# Substitutions in a nanobody against a bacterial recombinase family protein

Target, a bacterial recombinase family protein: MLKYFIYCRKSTEEEERQILSIEAQLTELREYANREGLLIINEFTESKTAKEPGRPVFNQMVSEIEQGSAQDILAWNPDRLVRNSVDGGKIIYLVATGKIQSLKFPTLSK

Starting nanobody (VHH), numbered sequentially along the chain: QVQLVETGGGLVQAGGSLRLSCAASGNTISDYIVGWYRQAPGKQRELVAAIFSDGGTIYADSVQGRFTISRDNAKNAVYLQMNSLTPEDTAVYFCNAIRLARPDSGPIDNYWGQGTQVTVSS

The two are predicted to dock like this:
């Protein structure tokens, strides 16, 4: 059984323009995980826009992946995970070097 | 299967420019995230730039404003324009292509090229 982390992020500047809040994202991701039989090891949420590298929640998730606690990430869509220039680079690097084996995005399954 | 071939490396004087090309064969890479990485002797491979399927880009701080990544889907190729080169840019440059897996698919598609040497003389 593959071990997944859930990651959710929102921009506070665009919160009212976003379709889904953090709680709505979590609800849909948990339902998706239950339907697909995914083992969720932890859930990571980041509720503010950060321009700085090293957001504590995101960095903690990355560190746990590097240590082997999980190799898979479930997120709402790629923009929530990989579109920040620094954070996107970290995820892409981990995928390219084999530390991340799966990224699942329910929005792409349609 | 995807095969990636890097071209455009070589020797250039500091302040000069080079354009690297990453040509893909075996399948189209228009849906892939394509990245340029570099590795100097004795150092870890580092991400230099990446381009997403929708055209979004990211750059390492060390190359911001000097390097430009671009994509030509008609030629199934990705390019790295490198301007204002310095000796610290000397490295082997690698092209990488990854495709975000469908939720039910197997392992993420992940392909590497063989690399092309860039040497910047002072």
């Amino acid at each position: 059984m593959l071990k997944y982390f859930i990651y959710c992020r929102k921009s506070t500047e665009e919160e009212e323009r976003q379709i889904l809040s953090i709680e709505a994202q979590l609800t849909e991701l948990r339902e998706y995980a239950n339907r697909e039989g995914l083992l969720i090891i932890n859930e990571f949420t980041e509720s503010k826009t950060a321009k700085e590298p090293g957001r504590p929640v995101f960095n903690q998730m990355v560190s746990e992946i590097e240590q082997g606690s999980a190799q898979d990430i479930l997120a709402w869509n790629p923009d929530r995970l990989v579109r920040n220039s620094v954070d996107g680079g970290k995820i892409i690097y981990l995928v390219a070097t084999g530390k991340i084996q799966s990224l699942k995005f329910p929005t792409l399954s349609k | 299967q995807v095969q990636l071939v890097e071209t455009g490396g070589g020797l250039v004087q500091a302040g000069g420019s080079l354009r690297l090309s990453c040509a893909a064969s075996g399948n189209t890479i228009s849906d892939y995230i394509v990245g340029w990485y570099r590795q100097a002797p004795g150092k870890q491979r580092e991400l230099v730039a990446a381009i997403f399927s929708d055209g979004g880009t990211i750059y390492a701080d060390s190359v911001q404003g000097r390097f430009t990544i671009s994509r030509d889907n008609a030629k199934n190729a990705v390019y790295l324009q490198m301007n204002s080169l310095t000796p610290e840019d000397t490295a082997v440059y690698f092209c990488n292509a990854i495709r975000l897996a469908r939720p039910d698919s197997g392992p993420i598609d992940n392909y590497w090229g063989q690399g092309t040497q860039v040497t910047v003389s002072s």

Nothing here was measured: all structures and outcomes were computational predictions.

## CDR3 and CDR2 side chains

Step 1 combined Leu100Ile and Asn110Asp in the binder's CDR3. Leu100 had rested against target Phe105, while Asn110 had touched target Ala96 and hydrogen-bonded to the backbone of Val95 and Ala96. The variant scored far below the starting design and could not be placed reliably. Aspartate lacks asparagine's side-chain hydrogen-bond donor, a plausible cause, but neither substitution was tested alone.

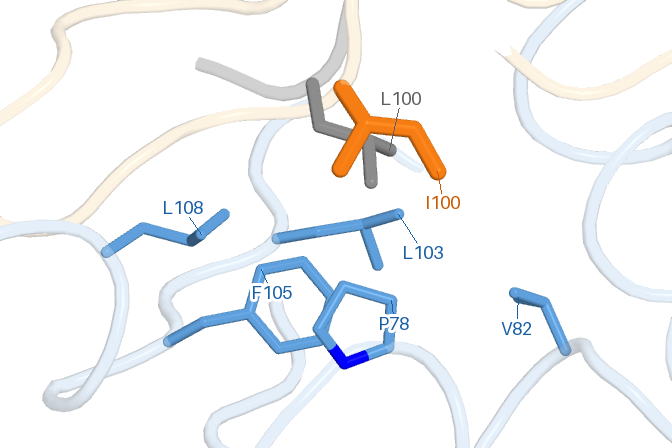
Leu100Ile overlaid on the earlier pose near target Val82, Leu103 and Phe105, with the old side chain gray, the new one orange and target residues blue. Only one of the repeated predictions is pictured each time, with dashes for its possible hydrogen bonds; the text counts only contacts that most of the models share.

Step 2 made Gly56Gln in CDR2, where the glycine had only grazed target Arg83. The score was essentially unchanged. Glutamine found no lasting partner, suggesting a peripheral position. Elsewhere, binder Ile108 gained contact with target Leu103, while binder Leu47 and Asn110 lost their packing against target Gly89 and Ala96, respectively.

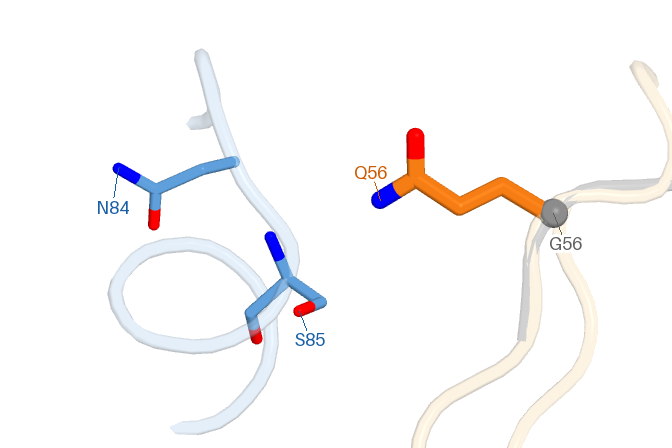
Gly56Gln beside target Asn84 and Ser85.

In step 3, Pro103Ser replaced a CDR3 proline that had lain against target Tyr32 and hydrogen-bonded through its backbone to Lys104. Predicted binding stayed about the same. Serine held no consistent contact, so the proline's interactions had apparently contributed little. The starting design remained the current lead.

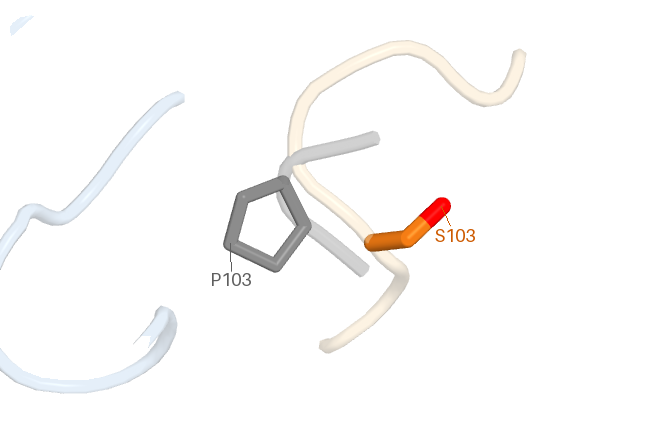
Pro103Ser, with no target residue close enough to be drawn.

Step 4 introduced Phe52Trp in CDR2, where phenylalanine had met target Val82 and Ile92. The variant scored above the starting design and became the current lead. Tryptophan spread across target Arg83, Asn84, Gly88 and Ile92, and binder Leu47 also reached Ile92. The larger ring probably made better use of the helical surface left open by Gly88, which has no side chain.

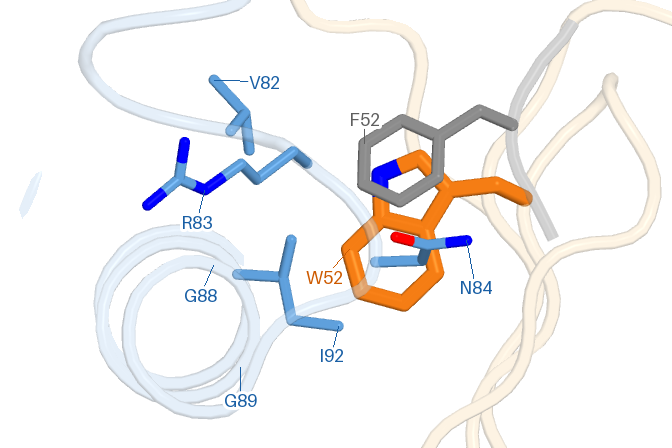
Phe52Trp among target Val82, Arg83, Asn84, Gly88 and Ile92.

Step 5 paired Ala101Tyr with Pro103Asn in CDR3. In the current lead, Ala101 sat against target Phe105, and Pro103 merely brushed target Leu108 and Ser109. The pair scored level with the lead and was dropped. Asn103 hydrogen-bonded to the target's Phe105 backbone and touched Ser109, while Tyr101 only skimmed Phe105 and Leu108. A polar gain may have offset looser packing.

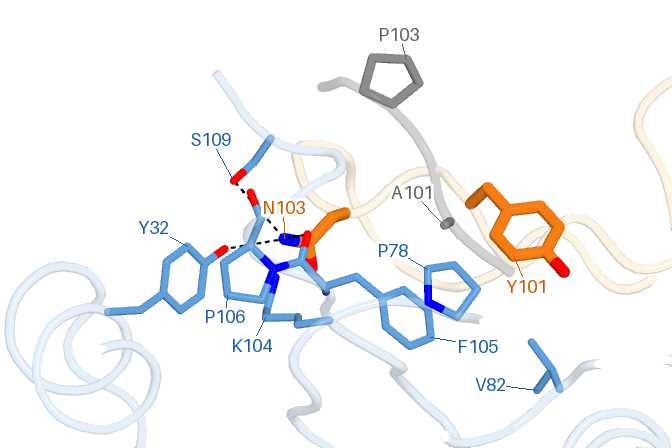
Ala101Tyr and Pro103Asn near target Lys104, Phe105, Pro106 and Ser109.

## CDR2 and CDR1 at the target's helical face

Step 6 tried Trp52Leu, replacing the ring that covered target Arg83, Asn84, Gly88 and Ile92. Predicted binding was weaker. Leucine made only glancing contact with target Val82 and Ile92, and binder Leu47 lost its hold on Ile92. A hydrophobic side chain alone seemed insufficient without aromatic breadth.

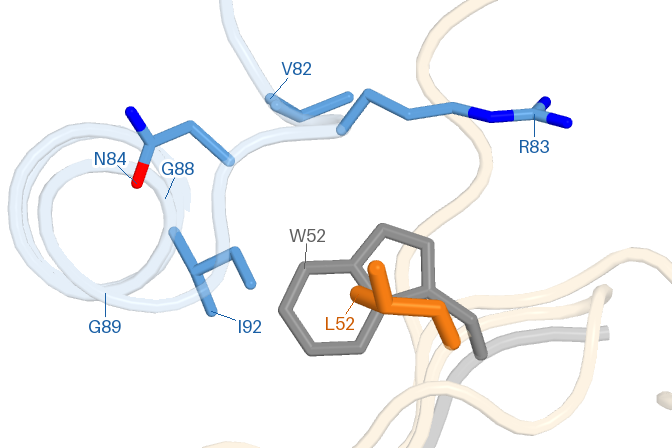
Trp52Leu facing target Val82, Arg83, Gly88 and Ile92.

Step 7 placed Ile33Arg in CDR1, where isoleucine had leaned on target Ile92. By the score it was far inferior to the current lead, and no dependable binding arrangement emerged. A long, charged side chain was probably a poor fit for this close hydrophobic contact.

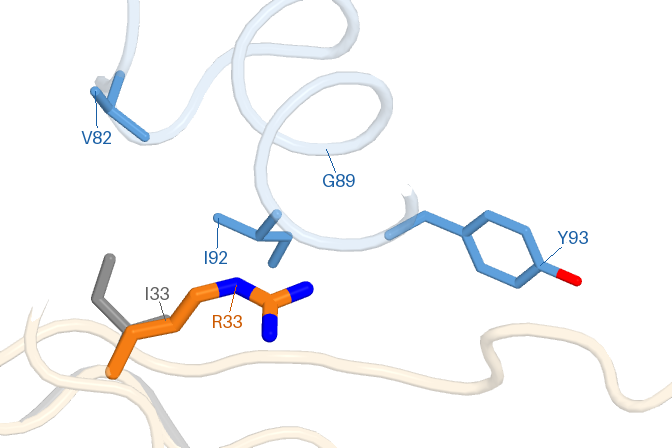
Ile33Arg overlaid on the earlier pose near target Val82, Gly89, Ile92 and Tyr93.

In step 8, Ile33Leu exchanged the same neighbor of target Ile92 for its isomer. This variant scored far below the current lead, and its position on the target was uncertain. Leucine preserved size and hydrophobicity, so charge could not explain both results at position 33. Isoleucine's branching next to the backbone may have mattered for the fit or for the loop's shape.

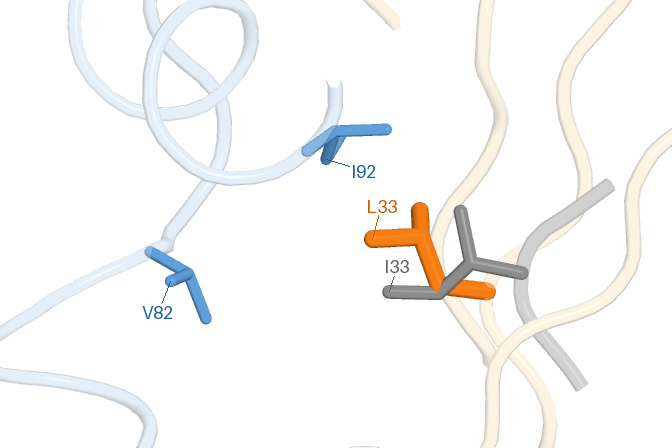
Ile33Leu beside target Val82 and Ile92.

## CDR3 along the target's helix, strand and loop

Step 9 made Ser105Tyr at a binder position that had been only loosely in touch with target Lys104. The score hardly moved, and the substitution was set aside. Tyrosine formed no persistent contact, suggesting that the added ring stayed mostly in solvent.

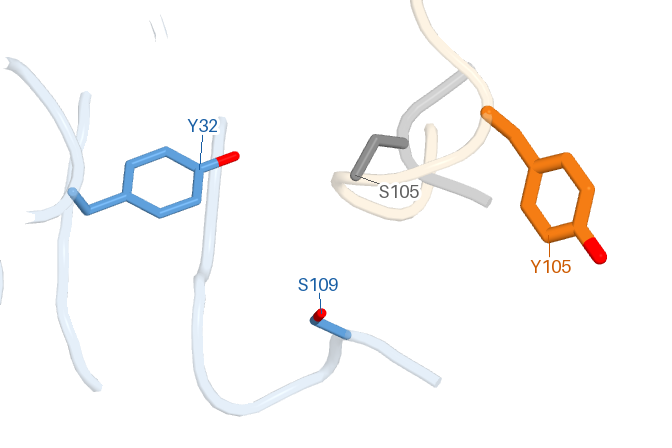
Ser105Tyr with target Tyr32 and Ser109.

Step 10 tested Asn110Phe, replacing the binder amide that hydrogen-bonded to the backbone of target Val95 and Ala96. Predicted binding was much weaker, with no trustworthy placement. Backbone carbonyls at the end of a helix welcome a donor, which neither phenylalanine nor the aspartate of step 1 could supply from its side chain. The ring's bulk may also have interfered.

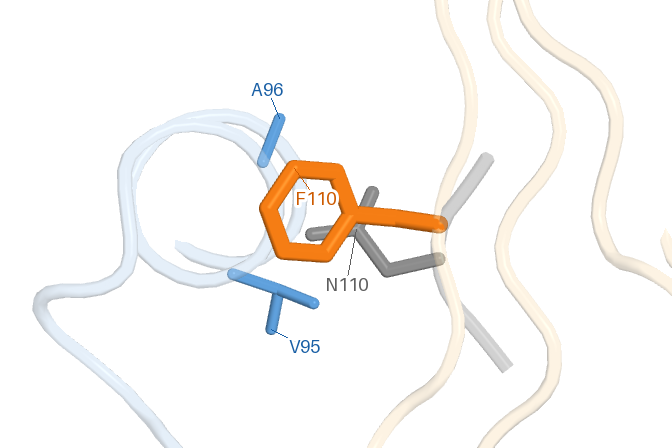
Asn110Phe next to target Val95 and Ala96.

Step 11 joined Ile98Val with Ala101Tyr. Binder Ile98 had spanned target Ile92 and Val95, and Ala101 had touched target Phe105. The result was comparable to the current lead and was not kept. Valine retained only Val95, while tyrosine lay against target Leu108 and hydrogen-bonded to its backbone. Either both changes mattered little or their effects cancelled.

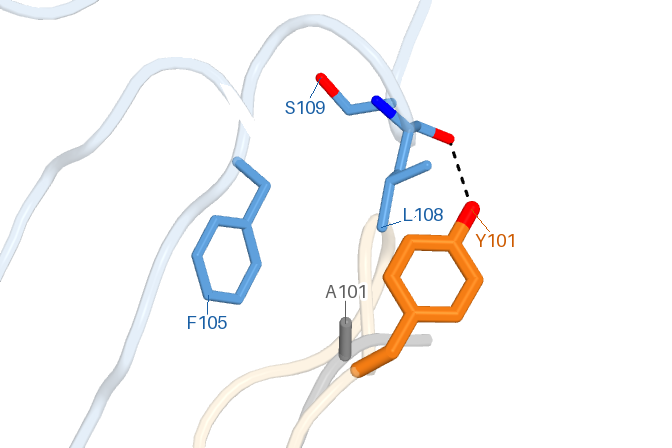
Ala101Tyr near target Phe105, Leu108 and Ser109.

Step 12 combined Pro103Arg and Ile108Val. Binder Pro103 had grazed target Leu108 and Ser109, while binder Ile108 had nestled against target Val95, Gln101 and Ser102. The variant scored about even with the current lead, which stayed in place. Arginine was as loosely engaged as proline had been. Valine kept Val95 and formed a backbone-to-backbone hydrogen bond with Gln101, perhaps compensating for its reduced packing.

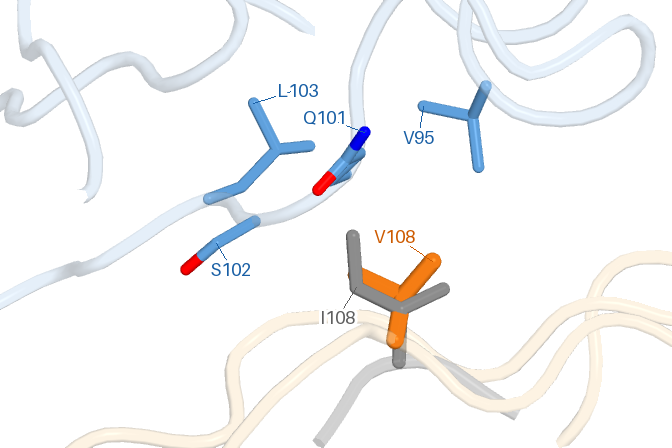
Ile108Val among target Val95, Gln101, Ser102 and Leu103.

In step 13, Leu100Ser altered a binder residue that now sat among target Val82, Val95 and Leu103. It was inferior by the score. Serine scarcely reached target Leu103 and Phe105, although binder Ser105 gained a hydrogen bond to target Lys104. The small polar side chain probably left the hydrophobic patch underfilled.

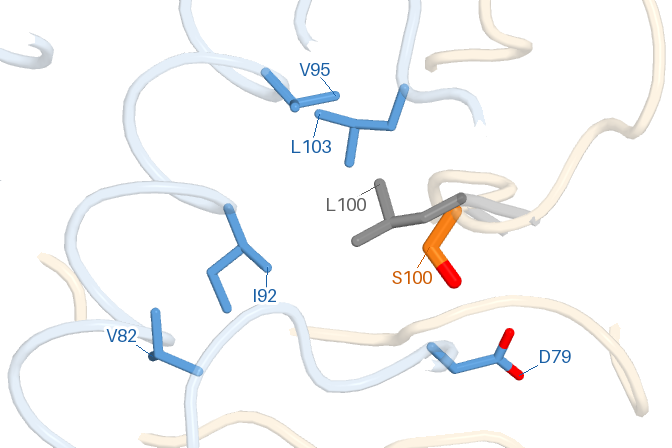
Leu100Ser surrounded by target Val82, Ile92, Val95 and Leu103.

Step 14 made Ile98Ala, shortening the binder side chain that bridged target Ile92 and Val95. It scored far below the current lead, and the complex was not predicted with confidence. Since valine had been tolerated alongside Ala101Tyr, the position seemed to need at least enough branched hydrocarbon to reach Val95.

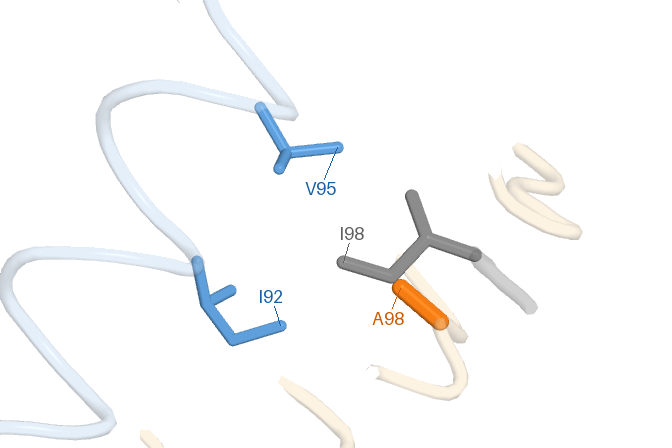
Ile98Ala opposite target Ile92 and Val95.

Step 15 brought together Ala101Pro and Ile108Leu. Binder Ala101 had contacted target Phe105, and binder Ile108 had contacted target Val95, Gln101 and Ser102. The pair was superior by the score and joined Trp52 in the current lead. Proline touched both Leu103 and Phe105 of the target, leucine kept Val95, and binder Ile98 additionally reached target Ala96. Proline may have stiffened the loop while adding nonpolar contact, but credit could not be assigned to either substitution alone.

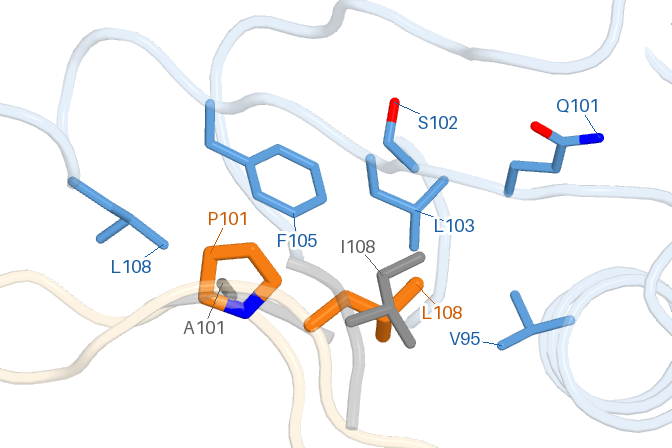
Ala101Pro and Ile108Leu near target Val95, Ser102, Leu103 and Phe105.

## CDR2 and the CDR3 tip

Step 16 applied Trp52Leu to the updated lead, in which tryptophan lay over target Gly88 and Ile92. Predicted binding was far weaker. Leucine again only skimmed target Val82 and Ile92, and binder Leu100 lost contact with Val82. Binder Asp54 gained a salt bridge to target Arg83, and binder Ile58 reached target Gly88 and Gly89, but these apparently could not replace the broad ring.

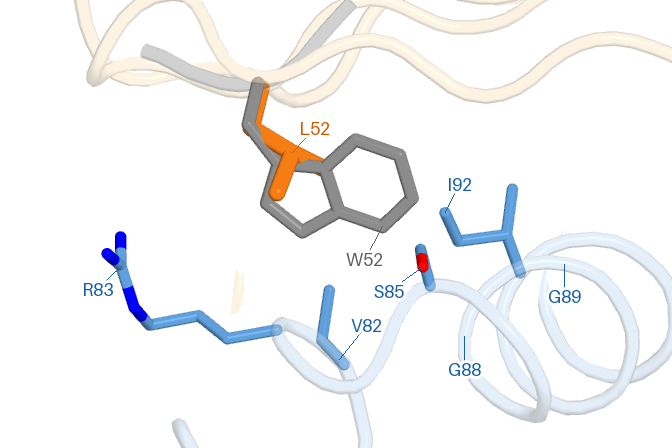
Trp52Leu near target Val82, Arg83, Gly88, Gly89 and Ile92.

Step 17 made Pro103Arg alone, at a binder proline that by then had no stable partner on the target. The variant scored above the current lead and replaced it. Arginine lay along target Lys110 and hydrogen-bonded to its backbone. Neighboring binder Asp104 gained a hydrogen bond to target Tyr32, a backbone-to-backbone bond with Ser109 and contact with Lys110. Arginine's reach, or the removal of proline's constraint, may have settled the loop tip. The same substitution had brought no net gain alongside Ile108Val in step 12, so its benefit probably depended on the surrounding loop.

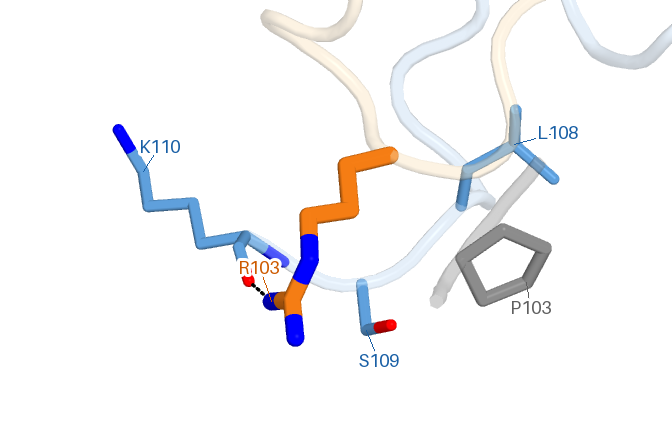
Pro103Arg beside target Leu108, Ser109 and Lys110.

## What the predictions favored at this interface

The best design carried Phe52Trp, Ala101Pro, Pro103Arg and Ile108Leu. It scored far above the starting nanobody, and its interface was predicted with confidence.

Its sequence: QVQLVETGGGLVQAGGSLRLSCAASGNTISDYIVGWYRQAPGKQRELVAAIWSDGGTIYADSVQGRFTISRDNAKNAVYLQMNSLTPEDTAVYFCNAIRLPRRDSGPLDNYWGQGTQVTVSS

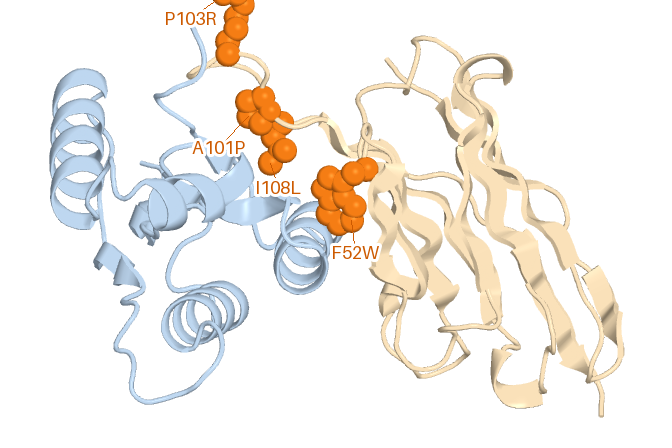
The whole final complex, with the target pale blue, the binder pale orange and the side chains that differ from the start as orange spheres.

The predictions favored closely fitted hydrophobic side chains over the target's helical face. Binder position 52 did best with a broad tryptophan covering target Gly88 and Ile92, here also hydrogen-bonded to the Val82 backbone. Position 33 called for isoleucine against Ile92, position 98 for a branched side chain against Ile92 and Val95, and position 100 for a sizeable nonpolar one near Val82. Binder Pro101 and Leu108, favored as a pair, extended this cover to target Ser102, Leu103 and Phe105.

Polar contacts were made largely to the target's backbone. Asparagine was preferred at binder position 110, bonded to target Val95 and Ala96. In the final loop, binder Arg103 and Asp104 engaged target Tyr32, Ser109 and Lys110. Framework residues Tyr37, Arg45 and Trp112 held target Tyr93 and Ala96, and CDR2 Ile58 met Ser85, though none of these four was varied.

The predictions argued against shrinking binder positions 52, 98 or 100 to leucine, alanine or serine, respectively, against replacing Ile33 even with leucine, and against giving up the donor at Asn110. Extra bulk at peripheral binder positions 56 and 105 brought no predicted benefit.